Redesigning an antibody against a bacterial flavin-dependent oxidoreductase

The surface this antibody covers is a patch of helices and loops on a bacterial LLM class flavin-dependent oxidoreductase. A short loop presents an aspartate, a proline and an arginine in a row, while the neighbouring helices mix nonpolar side chains with further arginines.

The target sequence: MARSIFVADDERTANAYARDPRGPYGHYYASLMRKLIGNGRADLFKTGSDMRDGDVTHPFVMDSLVLSGTPPRVAEQILELRERVGPFGTLVYAGHDWADIALSRRSMELMAREVLPAVNEAIGE

The starting antibody Fv: VH: QVQLVQSGAEVKKPGASVKVSCKAFGYDEDYLIIHWVRQAPGQGLEWVGWIELFFGLTNYAQKFQGRVTMTRDTSISTAYMELSRLRSDDTAVYYCAREVHPPRRLDIWGQGTMVTVSS VL: DIQMTQSPSSVSASVGDRVTIACRASESVSSFVNWYQQRPGKAPQLLIYAANKLASGVPSRFSGSGSGTDFTLTINSLQPEDFATYYCQQSFFQRLTFGGGTKLEIK

Numbering runs sequentially along each chain, without an antibody numbering scheme. All structures here are computer-generated, and the effects on binding are predicted from them, not measured. Each mutant is built on and compared with the current lead, initially the starting antibody.

1. Heavy-chain I33Y is predicted to bind worse. The original isoleucine, in CDR-H1, rests against R22 in the target's short loop. The mutant cannot be placed reliably on the target, so what the larger, more polar tyrosine does there is unclear. The starting antibody remains the current lead.

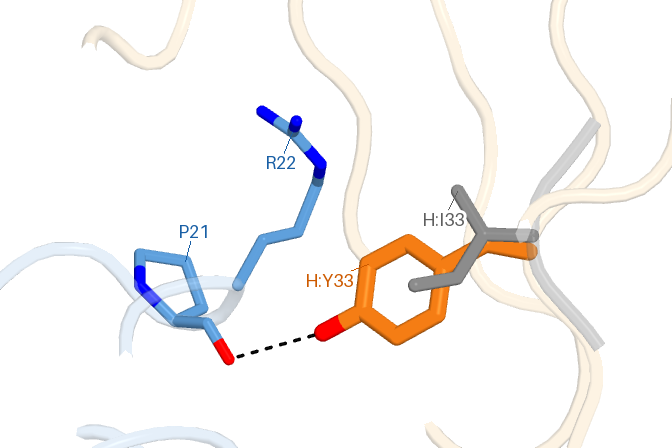
Heavy-chain I33Y beside target P21 and R22, with the old side chain in gray, the new one in orange and target residues in blue. In every panel, a dashed line is a polar contact in that particular model; the description keeps to bonds found in a majority of the models.

2. Light-chain E27Q with light-chain F93Y underperforms badly in silico, and both are dropped. In the current lead, E27 in CDR-L1 forms a salt bridge with target R12, and F93 in CDR-L3 lies against target R12 and A16. Glutamine removes the charge and tyrosine adds a hydroxyl. Either could disturb this patch, but the mutant's pose is uncertain and the effects cannot be separated.

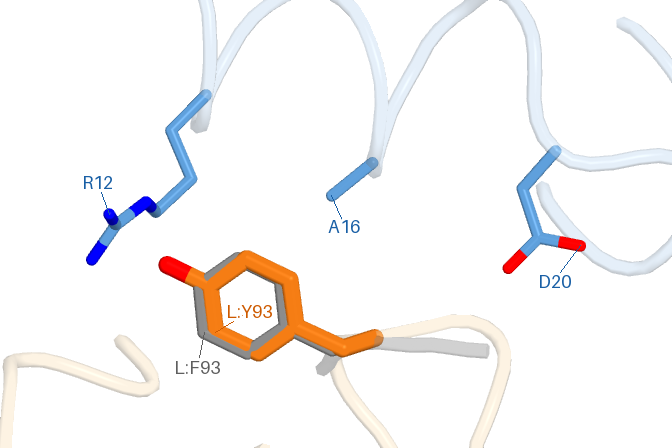
Light-chain F93Y with target R12, A16 and D20.

3. Combining heavy-chain D30S and E99Y gives far worse predicted binding. D30 in CDR-H1 pairs with target R34, and E99 in CDR-H3 pairs with target R22. Neither replacement can form a salt bridge, a plausible cause of the loss, although there is no dependable model of the mutant complex. Both acids stay.

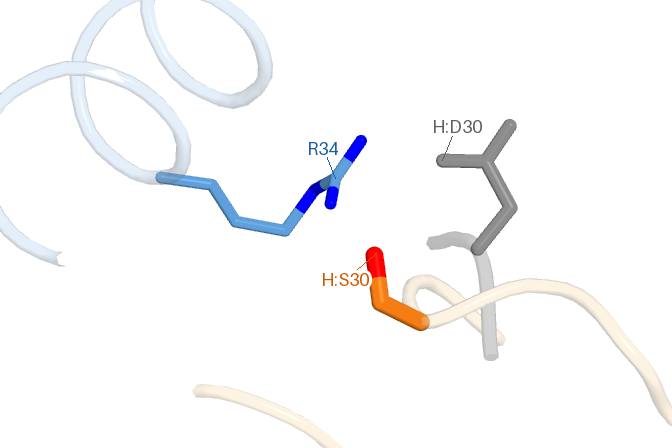
Heavy-chain D30S near target R34, with the mutant laid onto the earlier design's pose.

4. Heavy-chain F55V is predicted to bind much worse and is discarded. This CDR-H2 phenylalanine covers A30 and M33, a nonpolar spot on a target helix. A short, branched valine probably cannot reach as far, though its actual contacts are unresolved.

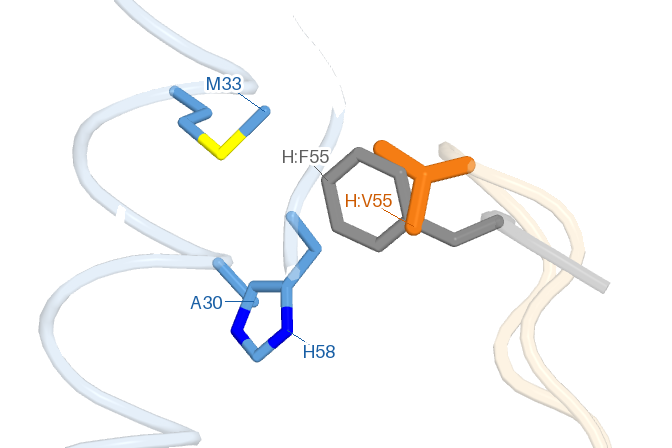
Heavy-chain F55V with target A30, M33 and H58.

5. Heavy-chain E99D outperforms the starting antibody in silico. The shorter acid keeps both the close contact and the salt bridge with target R22. Elsewhere, heavy-chain Y31, F55 and L57 gain contacts with target H27, H58 and P21 respectively, while light-chain E27 loses its packing against target R12. The shorter side chain may let the heavy chain settle differently. This mutant becomes the current lead.

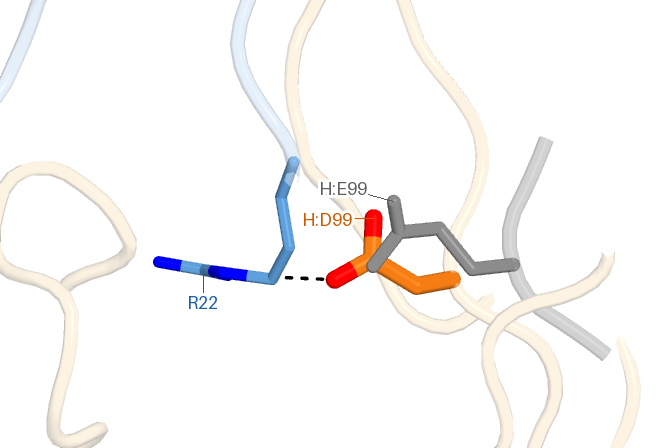
Heavy-chain E99D beside target R22.

6. Heavy-chain I33F is predicted to bind better. Where isoleucine touches target R22, phenylalanine reaches both P21 and R22. Heavy-chain D99 loses its packing against target R22 but keeps the salt bridge, and light-chain F32 loses contact with target Y17. Aromatic rings stack well against proline and arginine, which may explain the gain. Tyrosine's earlier result could reflect its hydroxyl, although that mutant also has E at heavy-chain 99. The current lead now carries E99D and I33F.

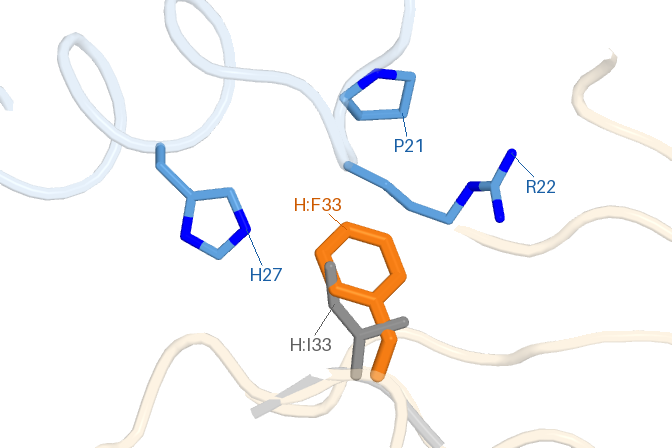
Heavy-chain I33F with target P21, R22 and H27.

7. Heavy-chain F54L plus light-chain F92Y falls far behind the current lead in silico. F54 in CDR-H2 leans on target R34, while F92 in CDR-L3 lies along target R12, T13 and A16. Losing the first ring or making the second more polar could each be costly, and the mutant yields no trustworthy pose to distinguish them. Both phenylalanines are retained.

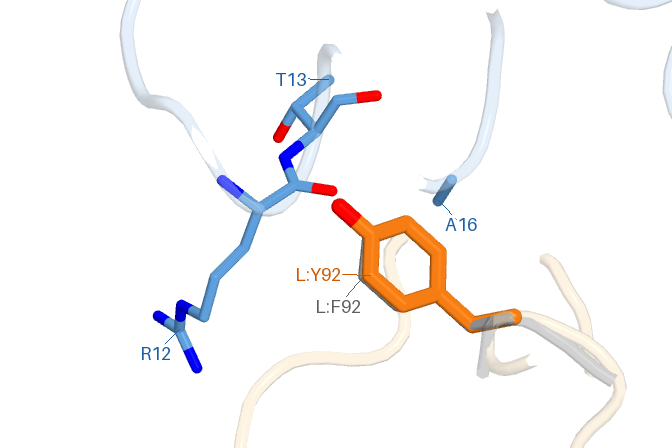
Light-chain F92Y near target R12, T13 and A16, with the mutant laid onto the earlier design's pose.

8. Heavy-chain F55V, tried on the updated lead, again underperforms by a wide margin in silico. The phenylalanine now spans target A30, M33 and H58, and the valine mutant once more has no clear placement. The accepted mutations apparently do not make this ring dispensable, so it stays.

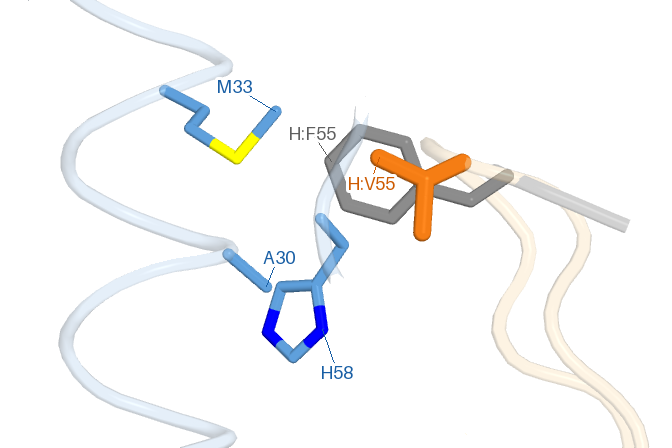
Heavy-chain F55V beside target A30, M33 and H58.

9. Heavy-chain Y31L together with heavy-chain F55Y is predicted to bind far worse, and neither is kept. Y31 in CDR-H1 hydrogen-bonds to the backbone of target P21 and lies across target G26, H27 and A30. Leucine cannot make that bond, while tyrosine at 55 brings a hydroxyl to a largely nonpolar patch. With the binding pose in doubt, either or both may be responsible.

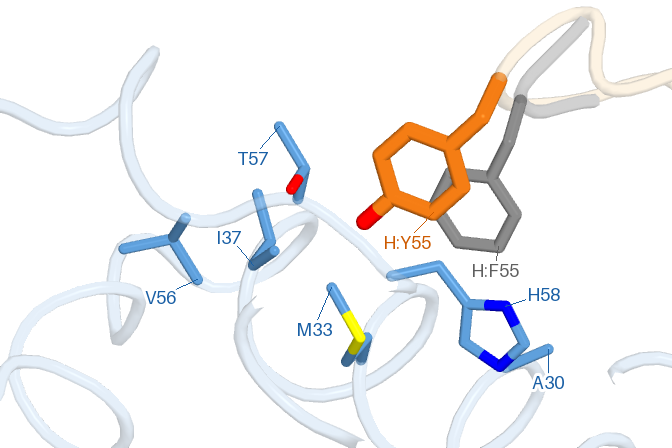
Heavy-chain F55Y among target residues including A30, M33 and H58.

10. Heavy-chain D99E, a reversal, performs about the same in silico. Glutamate keeps the salt bridge with target R22 and restores packing there. Heavy-chain H101 gains a hydrogen bond to target H27, while heavy-chain R104 loses its hydrogen bond to the target A16 backbone and its packing against target D20. With heavy-chain F33 present, the acid's length seems to matter little. The current lead keeps D99.

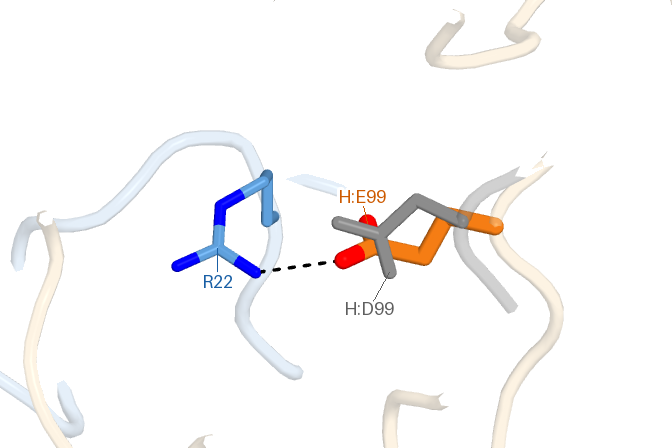
Heavy-chain D99E beside target R22.

11. With heavy-chain H35D, predicted binding is much worse. The CDR-H1 histidine only grazes target R22, whereas aspartate forms a salt bridge with it. However, heavy-chain Y31 and R104 lose their hydrogen bonds to the target backbone, and Y31 loses contact with target G26. Since heavy-chain D99 already pairs with that arginine, another acid may cost more in lost hydration and rearrangement than it returns. H35 stays.

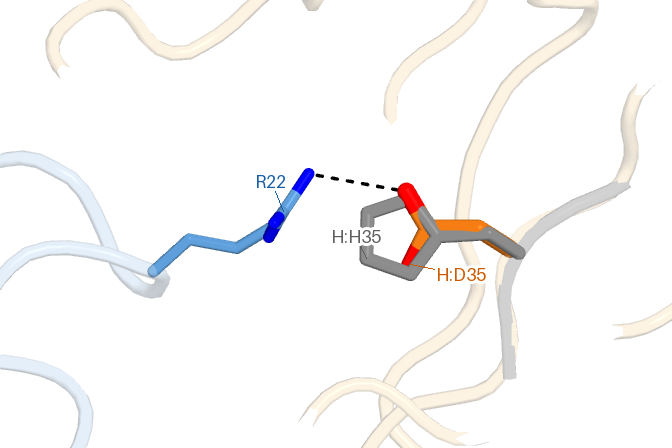
Heavy-chain H35D beside target R22, with the old binder laid onto the new pose.

12. Heavy-chain F55N paired with light-chain F92I underperforms heavily in silico and is set aside. The mutations remove the ring covering target A30, M33 and H58 and the ring along target R12, T13 and A16. No convincing pose emerges. Lost nonpolar coverage is a likely cause, but the share due to F92I is unknown.

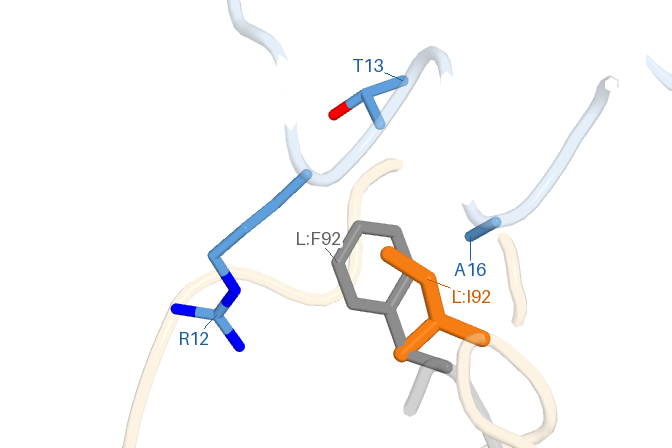
Light-chain F92I with target R12, T13 and A16.

13. Heavy-chain F33M is predicted to bind far worse. Methionine still touches target R22 but gives up P21. Heavy-chain Y31 loses its hold on target P21 and G26, and heavy-chain F55 loses target H58. New contacts from heavy-chain H35 and R104 to target R22, and from light-chain Q94 to target D20, do not appear to compensate. A flat ring may brace this region better than a flexible chain, and F33 is kept.

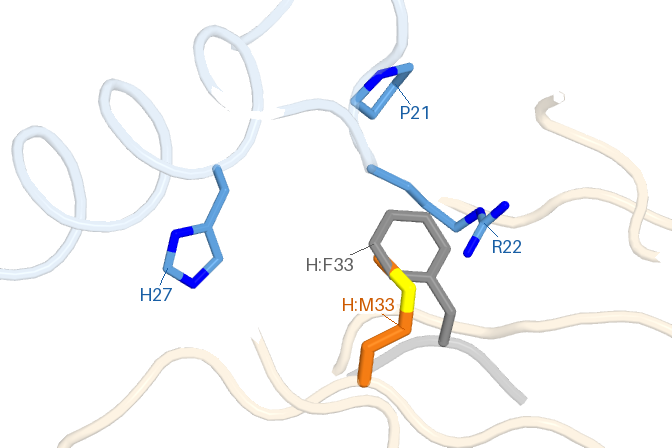
Heavy-chain F33M with target P21, R22 and H27.

14. Heavy-chain F55H strongly underperforms the current lead in silico and is rejected. Histidine retains the contact with target H58 but loses A30 and M33. Taken with the valine results, this suggests that the position needs a side chain that is both large and nonpolar.

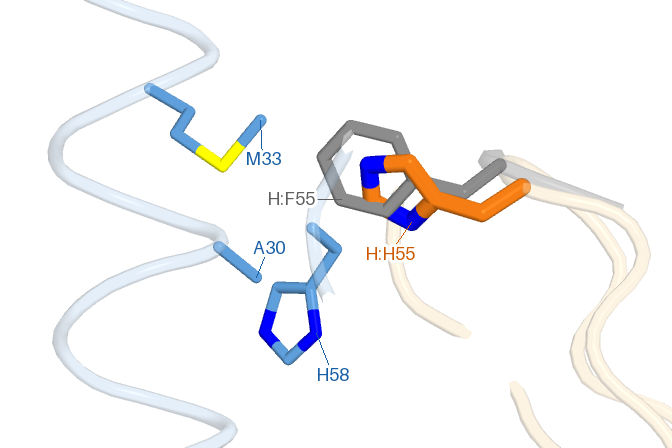
Heavy-chain F55H with target A30, M33 and H58.

15. Heavy-chain H101F and R104K, both in CDR-H3, are together predicted to bind better. Phenylalanine keeps histidine's contacts with target G23, P24 and H27 but loses its hydrogen bond to the target R22 backbone. Lysine keeps the salt bridge with target D20 and still sits against the like-charged R22, while losing packing against D20 and the hydrogen bond to the A16 backbone. Heavy-chain H35 now presses against target R22, and light-chain F32 and F92 reach target Y17. Better packing may outweigh the lost bonds, but neither mutation can be credited alone. Both are carried forward.

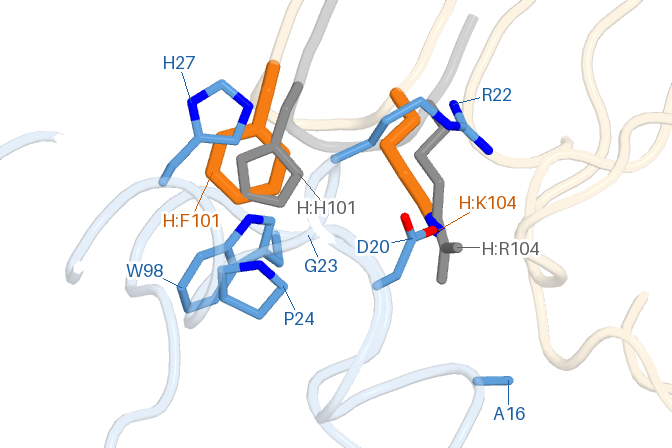
Heavy-chain H101F and R104K among target residues including A16, D20, R22, G23, P24 and H27.

The best design overall carries heavy-chain I33F, E99D, H101F and R104K, with the light chain unchanged. It is predicted to bind far better than the starting antibody, and its interface is modelled with confidence.

The final sequence: VH: QVQLVQSGAEVKKPGASVKVSCKAFGYDEDYLFIHWVRQAPGQGLEWVGWIELFFGLTNYAQKFQGRVTMTRDTSISTAYMELSRLRSDDTAVYYCARDVFPPKRLDIWGQGTMVTVSS VL: DIQMTQSPSSVSASVGDRVTIACRASESVSSFVNWYQQRPGKAPQLLIYAANKLASGVPSRFSGSGSGTDFTLTINSLQPEDFATYYCQQSFFQRLTFGGGTKLEIK

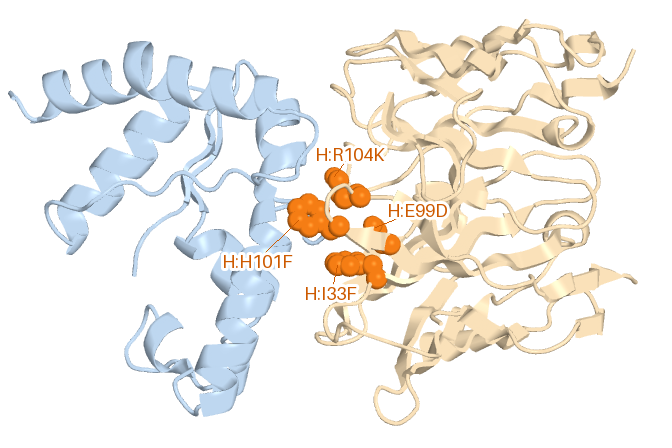
The whole final complex, with the target in pale blue, the binder in pale orange and the side chains that differ from the start as orange spheres.

Against this target, the predictions favor a binder built around the loop from target D20 to R22. They favor phenylalanine at heavy-chain 33, which joins heavy-chain W50 against target P21 and R22, and an acid at heavy-chain 99 to pair with R22, either D or E once F33 is present. Phenylalanine at heavy-chain 101 and lysine at 104, the latter pairing with target D20, are favored as a combination.

On the flanking helices, the clearest predicted preference is for phenylalanine at heavy-chain 55, over target A30 and M33. Double mutants give less direct support for keeping the rings of heavy-chain Y31 and F54 and light-chain F92 and F93, along with heavy-chain D30 and light-chain E27 opposite target R34 and R12. The predictions argue against smaller or more polar residues at heavy-chain 55, tyrosine or methionine at heavy-chain 33, and an extra aspartate at heavy-chain 35, even though it forms a salt bridge.